The binder covers a mostly helical surface of its target, a periplasmic binding protein domain-containing protein from Alphaproteobacteria. Hydrophobic and charged side chains mingle on this patch, with loops at its edges, and the binder meets it with two helices joined by a loop. All structures are computed, and so is every judgment that a substitution strengthens, weakens or preserves binding.

Target sequence: MYCVTKNGTNPAYEGARVGVRRVAEDAGFVVTSVFPQKPDDPVEQAELVEQAILQKPDVVLLAPAHPGALDPQITKLQELNIPVISFVSRSKALAPECFVTSDNYALAYEITNYLLDHLGGKGRLIIIEGNPNSETSAPRTVGFEDAIAANPNAQIVARGIGNYQRIDAFEEMTKILATNPEFDGVLVANDFMALGVIEALENVGHKVPVVSVNAMPDAIEALKNGSLLATAAFDAMKIACASAQAAIRIVRDQPVPAEISLPVSIVTVDNCDEYDRSYEERALPTWESAIGANNNA

Starting binder: KLTPEQRAAIILQLLAALRKLREVREEYGYSSGYEDYGFDGDDGDDDDRDRFRARIARIKLEIARLMALLQS

The predicted pose of the binder on its target:
């Protein structure tokens, strides 16, 4: 089994690799995990998949860094009858055997409403967007925008693109703060960027609520110390676990849905116990729970 | 209180520090995680990673100083 993720820098993808390893090893599979050294580099990712093809794996788990750049490699895998399961993101043109994700629009809409309710039903909000090449970024941005637009007392006062990278988000938030804006809260498209946003806010002594996405371990620490208000649990570890379970079932000629959408909870200091542990210690989802219908948060 | 001229000078220094942060990141390929995240067996050169982290930390401290001045 090969597990190909977008980067080694975002802790959520480390959670994904740990989850795949734990699920696959428990089922007697050998897993090789690879990722580009340059974060989200589709050229390097394509090269890693070419190397995986040479190893003739039973199955490939792939979170493609670009909606089309991996299509030649996916085509080669399909021609060789090697199943491809995608998680978090997928090829736009080429269907995987199974796609595992969560509803990125809905989670962004819900976390925005959570922030606005915390602010008393009003607010001037800053948005820090993800990577434009990521399938998750546009739906989250639209979810933020639509939730704000549905509230007549809310508005967007600034935005930046943090590329799902902590340093990029720190730079963008620092540039925004240098203009001395008036704002009441920050919407950040993932936790890793939120750590950069929090650092930028600390440099100016601003104590405004920040919300984000993933429920990664460092975000749980930020919930506990009060620097993060909430995070929507787009849980890359659980998503990757379900994709590994789907992969194992496909190799064993067992039925698998074409798509699996995991429910998302809003995680706060009051309900974060499940997430307040390392990825090695977090509970693994069962297949039944992963395909379970209608567990909407 | 900062005069408009003092504020403009601090903003120019801030923009230079942000450019330096990007240059250092690009020089090292930005291949490792944020600070301590790579403890799970990354085979990267530990001395180069430590030097990269130290350079980033120094630039971030300069940015923090400049941002604190802009709030005065």
């Amino acid at each position: 089994m090969y597990c190909v993720t977008k980067n080694g820098t975002n802790p959520a993808y480390e959670g994904a690799r740990v989850g795949v390893r734990r699920v696959a090893e428990d089922a007697g599979f050998v897993v090789t995990s690879v990722f580009p050294q340059k974060p989200d580099d589709p050229v390097e990712q394509a090269e890693l998949v070419e190397q995986a093809i040479l190893q003739k794996p039973d199955v490939v788990l792939l979170a493609p860094a670009h909606p089309g750049a991996l299509d030649p490699q996916i085509t080669k895998l399909q021609e060789l009858n090697i199943p491809v399961i995608s998680f978090v993101s997928r090829s736009k043109a080429l269907a995987p055997e199974c796609f595992v994700t969560s509803d990125n629009y809905a989670l962004a809409y819900e976390i925005t409403n959570y922030l606005l309710d915390h602010l008393g039903g009003k607010g001037r909000l800053i948005i820090i967007e993800g990577n434009p090449n990521s399938e998750t970024s546009a739906p989250r941005t639209v979810g933020f925008e639509d939730a704000i637009a549905a509230n007549p007392n809310a508005q967007i006062v600034a935005r930046g693109i943090g590329n799902y990278q902590r340093i990029d988000a720190f730079e963008e938030m620092t540039k925004i703060l240098a203009t001395n804006p008036e704002f009441d809260g920050v919407l950040v498209a993932n936790d890793f960027m939120a750590l950069g946003v929090i650092e930028a806010l600390e440099n100016v002594g601003h104590k405004v609520p920040v919300v984000s996405v993933n429920a990664m371990p460092d975000a749980i620490e930020a919930l506990k110390n009060g620097s993060l208000l909430a995070t929507a649990a787009f849980d890359a570890m659980k998503i990757a676990c379900a994709s590994a379970q789907a992969a194992i079932r496909i190799v064993r000629d067992q039925p698998v849905p074409a798509e699996i959408s995991l429910p998302v909870s809003i995680v706060t200091v009051d309900n974060c116990d499940e997430y307040d542990r390392s990825y090695e210690e977090r509970a693994l989802p069962t297949w039944e729970s992963a395909i379970g219908a209608n567990n909407n948060a | 209180k900062l005069t408009p001229e003092q504020r403009a000078a601090i903003i120019l220094q801030l923009l230079a520090a942000l450019r330096k942060l990007r240059e250092v990141r690009e020089e090292y390929g930005y291949s490792s995680g944020y600070e301590d995240y790579g403890f799970d067996g990354d085979d990267g050169d530990d001395d180069d990673r430590d030097r990269f982290r130290a350079r980033i930390a120094r630039i971030k401290l300069e940015i923090a100083r400049l941002m604190a001045l802009l709030q005065s």

Each round modifies the template, meaning the best design so far, and is compared with it. Substitutions are always in the binder.

Round 1 changes Leu18 to Met and Ala68 to Gly, and the result is expected to be a much weaker binder. Leu18, in the first helix, lies against the target's Glu171, Thr174 and Lys175, while Ala68, in the second, only grazes target Asn203. The variant cannot be placed with confidence. Methionine may fit less snugly than branched leucine, or glycine may loosen its helix.

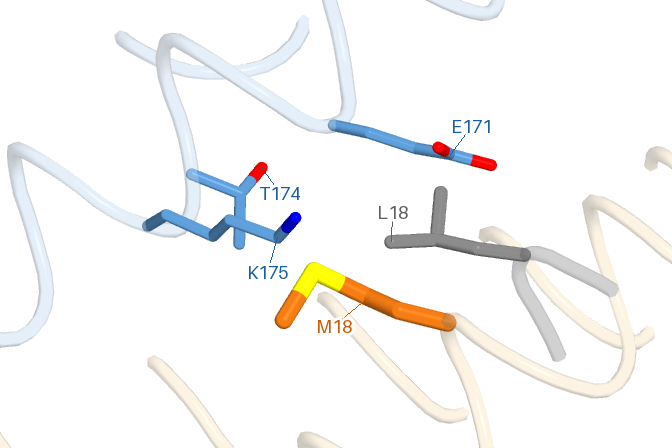
Leu18 to Met beside target Glu171, Thr174 and Lys175, with the old side chain gray, the new one orange and target residues blue. The close-ups each come from a single predicted structure, whose polar contacts are dashed; only those that persist from model to model count as bonds in the text.

In round 2, Leu18 to Gln with Met67 to Ala is predicted to be strongly deleterious. Met67 reaches from the second helix across target Thr174, Leu177, Ala178 and Val204, a span too wide for alanine, and glutamine makes position 18 polar. No reliable binding mode emerges, plausibly because both helices give up hydrophobic contact.

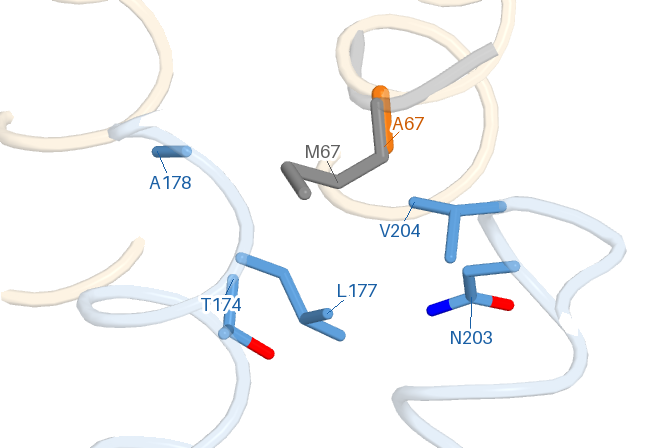
Met67 to Ala, overlaid on the earlier pose, with target Thr174, Leu177, Ala178, Asn203 and Val204.

Round 3 pairs Ala64 to Lys with Gln71 to Glu, and a much weaker binder is expected. Both second-helix positions keep their target neighbors, Asn203 and Val204 respectively, though binder Leu21 loses touch with target Glu171. The contacts hardly explain so large a drop; the cost may lie in pressing charges against uncharged partners.

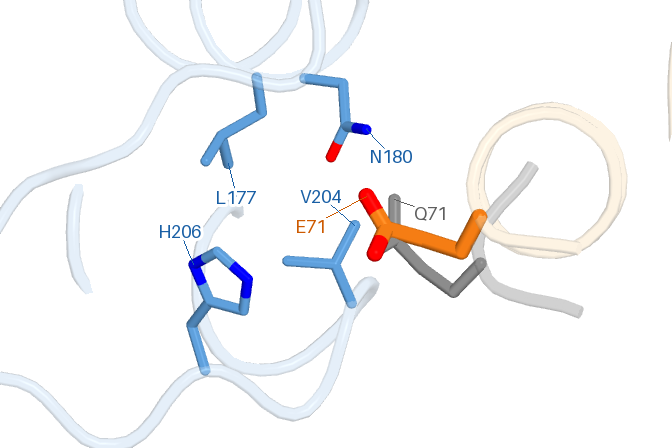
Gln71 to Glu near target Leu177, Asn180, Val204 and His206.

Arg22 to Asn and Ser32 to Leu, both in the first helix, are together predicted to be deleterious in round 4. Arg22 forms a salt bridge with target Glu171, which the short, neutral asparagine scarcely reaches. Position 32 has no lasting contact either way, and binder Tyr34 newly meets target Thr9. The lost bridge is the likeliest cause.

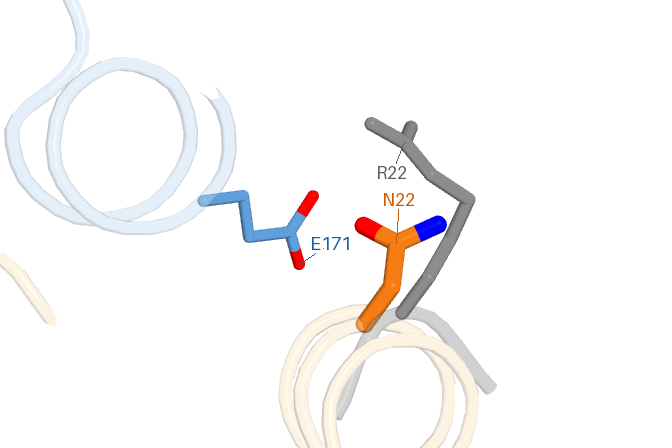
Arg22 to Asn beside target Glu171.

Round 5 brings Tyr37 to Arg and Met67 to Thr, giving what is expected to be a weaker binder. Tyr37, in the loop, rests on target Pro11, whereas arginine finds no stable partner. Thr67 keeps only Val204 of methionine's target contacts. Binder Gln71 gains a hydrogen bond to the backbone of target Leu177, but this apparently cannot offset the lost packing, which extends to binder Leu21 and Tyr30.

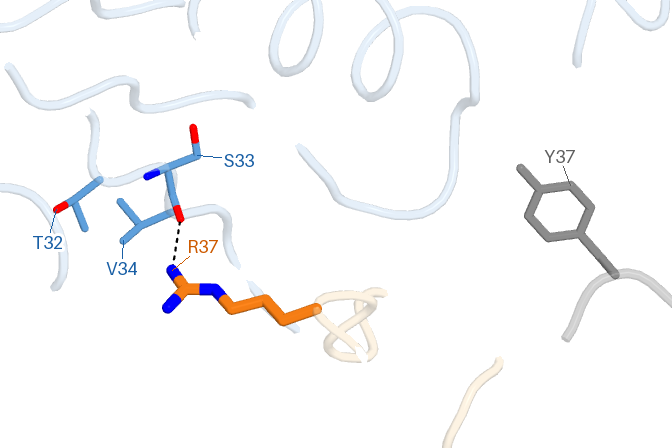
Tyr37 to Arg, with the old binder overlaid on the new pose, near target Thr32, Ser33 and Val34.

For round 6, Ile63 to Gln with Gln71 to Leu, the prediction is strongly deleterious. In the template, Ile63 of the second helix sits against target Phe170 and Gln71 against Val204; the variant's placement is uncertain. Leucine should suit a valine neighbor, so suspicion falls on the polar amide facing the aromatic ring.

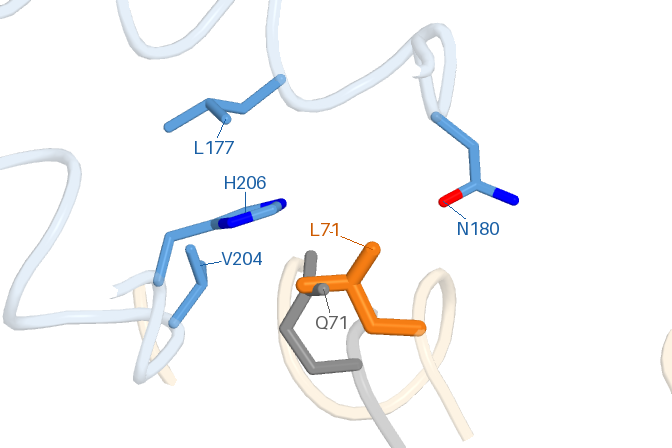
Gln71 to Leu near target Leu177, Asn180, Val204 and His206.

Round 7 combines Tyr34 to Glu with Tyr37 to Arg and is expected to yield a weaker binder. Position 34, late in the first helix, only brushes target Thr9 before and after. Arg37 again gives up target Pro11, while binder Tyr30 leaves target Pro39 and binder Lys60 leaves Phe170. The repeat suggests that arginine suits position 37 poorly, though it is never tested alone.

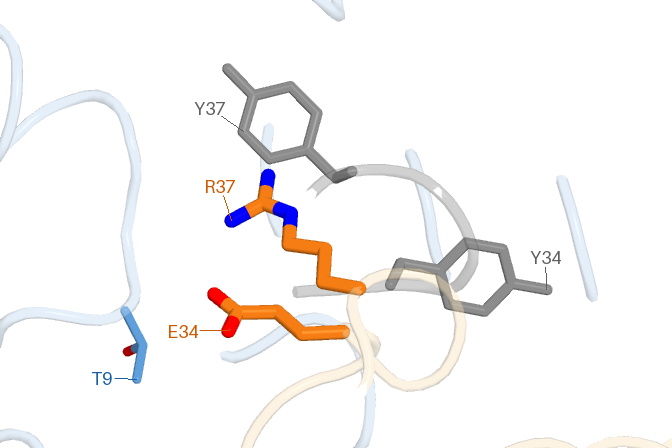
Tyr37 to Arg and Tyr34 to Glu, with the old binder overlaid on the new pose, near target Thr9.

Leu14 to His and Ala68 to Asn, in round 8, are predicted to be highly deleterious. Leu14 of the first helix covers target Thr174, and Ala68 is at the fringe by Asn203. With no dependable model of the complex, the cause is open: histidine is more polar than leucine, and asparagine favors helices less than alanine does.

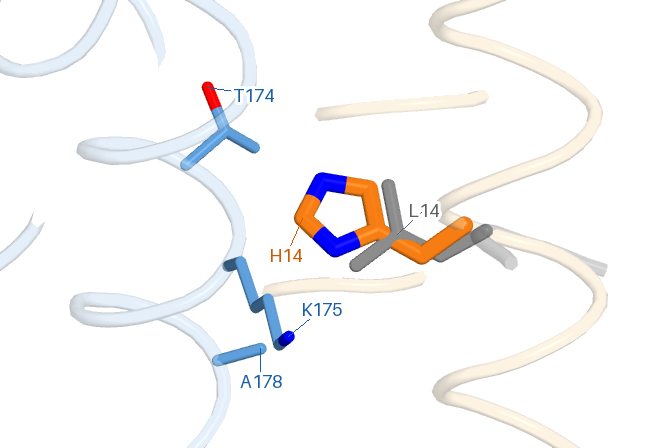
Leu14 to His near target Thr174, Lys175 and Ala178.

Round 9 makes Arg25 to Ser and Asp36 to Glu, and the design is expected to be a stronger binder. In the first helix, Ser25 surrenders arginine's salt bridge with target Asp168 and most of its contact with Ile167. In the loop, where Asp36 had no regular partner, the longer Glu36 lies along target Arg166 and forms a salt bridge with it, despite the nearby negative charge of Glu199. That new pairing may outweigh the losses, which include binder Leu21 on target Glu171 and binder Lys60 on Phe170. Both substitutions enter the template.

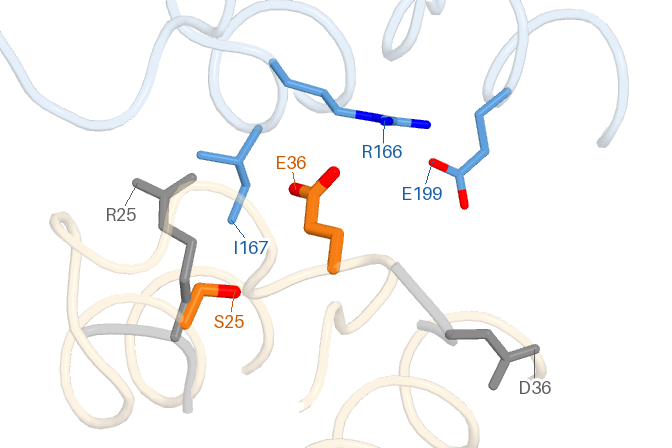
Asp36 to Glu and Arg25 to Ser, with the old binder overlaid on the new pose, near target Arg166, Ile167 and Glu199.

In round 10, Ser31 to His plus Lys60 to Asn is predicted to be deleterious. His31, in the first helix, drops serine's faint contact with target Gln37. Asn60, in the second, cannot replace lysine's salt bridge with target Glu199, and binder Glu36 also parts from target Arg166. These neighboring charge pairs may support each other.

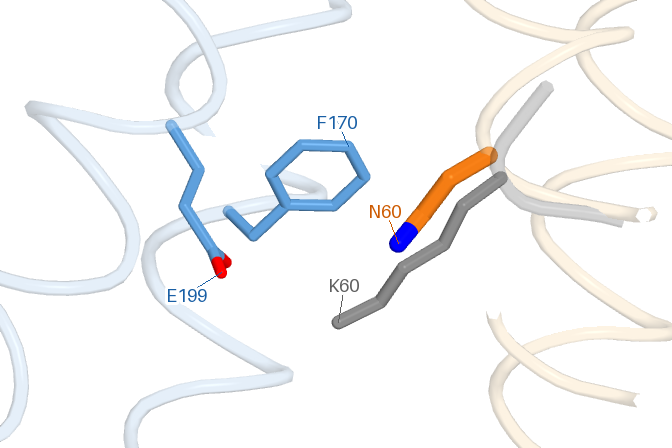
Lys60 to Asn near target Phe170 and Glu199.

A much weaker binder is expected from round 11, Glu36 to Asp with Ile63 to Asn. The template's contacts here are with target Arg166 and Phe170 respectively, and the variant has no trustworthy pose. Earlier templates dock with Asp36, so the polar residue at 63 is the more probable culprit, echoing round 6.

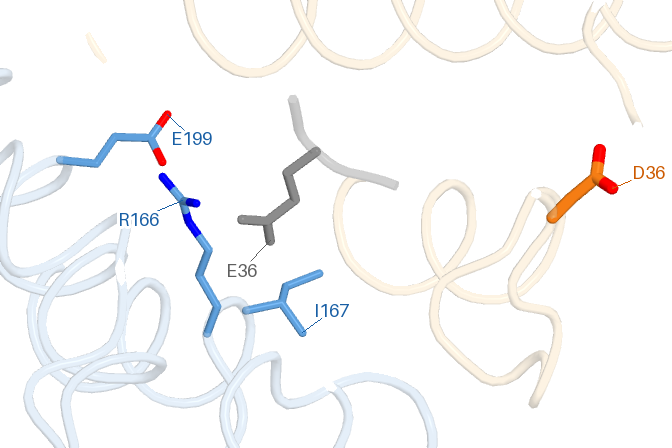
Glu36 to Asp, overlaid on the earlier pose, with target Arg166, Ile167 and Glu199.

Round 12 changes Arg55 to Glu and Gln71 to Tyr, a pair predicted to be beneficial. Position 55, in the second helix, stays clear of the target. Where Gln71 rested on target Val204, tyrosine spreads over Leu177, Asn180 and Val204 and hydrogen-bonds to the Leu177 backbone. A broad ring with a polar tip seems well matched to this edge, although the charge reversal at 55 could contribute. Both are carried forward.

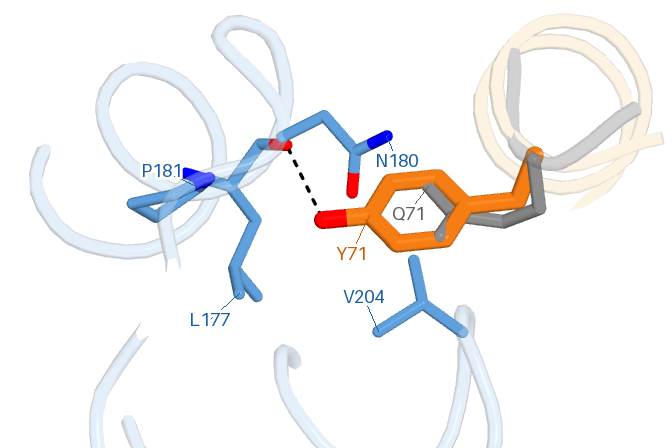
Gln71 to Tyr among target Leu177, Asn180, Pro181 and Val204.

Leu14 to Gln with Glu36 to Leu, in round 13, is expected to give a far weaker binder. Gln14 still meets target Thr174, but with a polar side chain. Glu36, which in this template lies against target Phe35 instead of Arg166, becomes a leucine with no persistent contact. The binder shifts, and its Ser25 slips off target Ile167. Either substitution could be responsible.

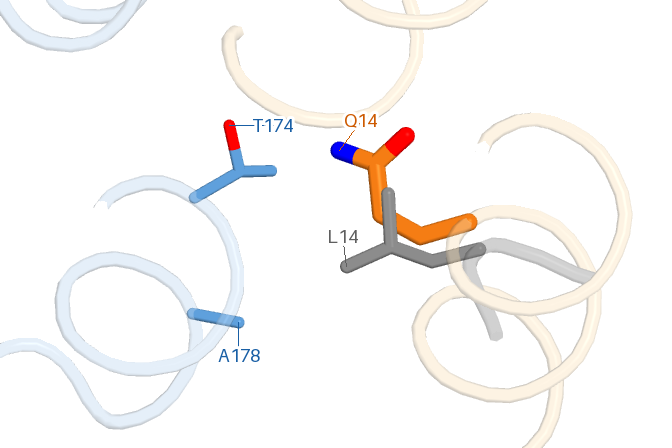
Leu14 to Gln near target Thr174 and Ala178.

Round 14, Ser25 to Lys with Phe39 to Ser, is predicted to be neutral. Lys25 keeps serine's contact with target Ile167 and restores a salt bridge to Asp168, while loop position 39 remains off the interface. Binder Lys60 trades packing against target Glu199 for Phe170. The bridge may be worth little, or the loss of phenylalanine may cancel it. The template stays.

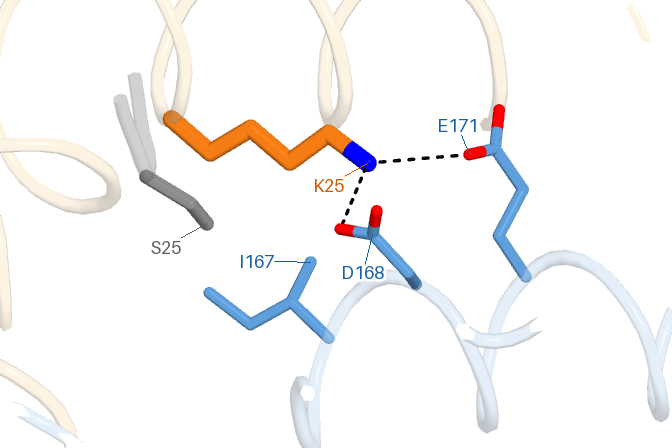
Ser25 to Lys beside target Ile167, Asp168 and Glu171.

In round 15, Tyr30 to Phe and Gly33 to Lys, both in the first helix, are also predicted to be neutral. Tyr30 just skims target Lys38, whereas Phe30 settles against Gln37 and Lys38 and hydrogen-bonds to Gln37 through its backbone. Lys33 loses glycine's slight contact with target Phe35. These peripheral changes appear to add little overall, and neither is kept.

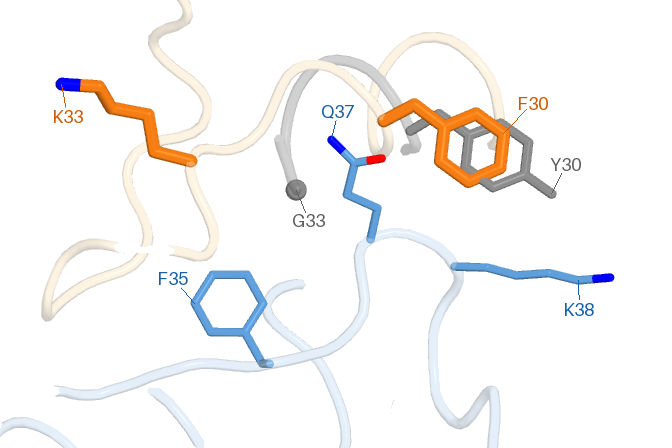
Tyr30 to Phe and Gly33 to Lys near target Phe35, Gln37 and Lys38.

The best design is that of round 12, carrying Ser25, Glu36, Glu55 and Tyr71. Its interface is modelled with confidence, and it is expected to be a much stronger binder than the starting design.

Final binder: KLTPEQRAAIILQLLAALRKLREVSEEYGYSSGYEEYGFDGDDGDDDDRDRFRAEIARIKLEIARLMALLYS

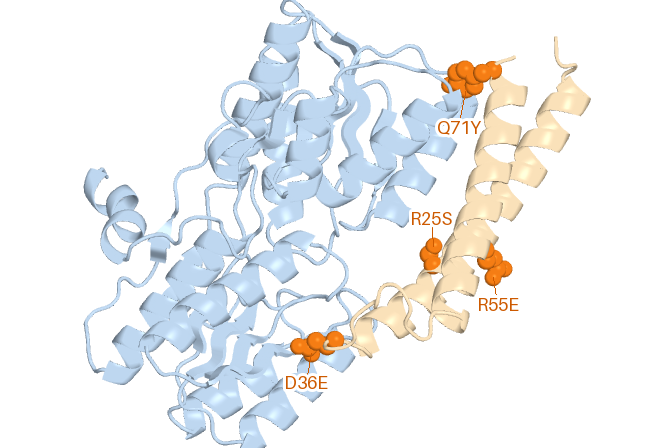
The whole final complex, with the target pale blue, the binder pale orange and side chains that differ from the start as orange spheres.

Since all substitutions came in pairs, the preferences at single positions are inferences. The predictions favor a hydrophobic core from both binder helices: Leu14 and Leu18 around target Thr174, Leu21 and Ile63 on target Phe170, and a long Met67 spanning target Thr174, Leu177, Ala178 and Val204. They favor extending it with Tyr71, which adds both packing and a hydrogen bond to the target backbone.

Around that core, the favored design keeps long positive side chains at binder positions 22 and 60, with Arg22 bridging to target Asp168 and Glu171 and Lys60 to Glu199. Its loop holds Tyr37 and Glu36, though the latter's partner varies between models. Position 25 appears to accept serine or lysine. The predictions argue against polar residues at 14 and 63, replacing Leu18, shortening Met67, placing lysine at 64 together with glutamate at 71, and exchanging Ala68 for residues that favor helices less.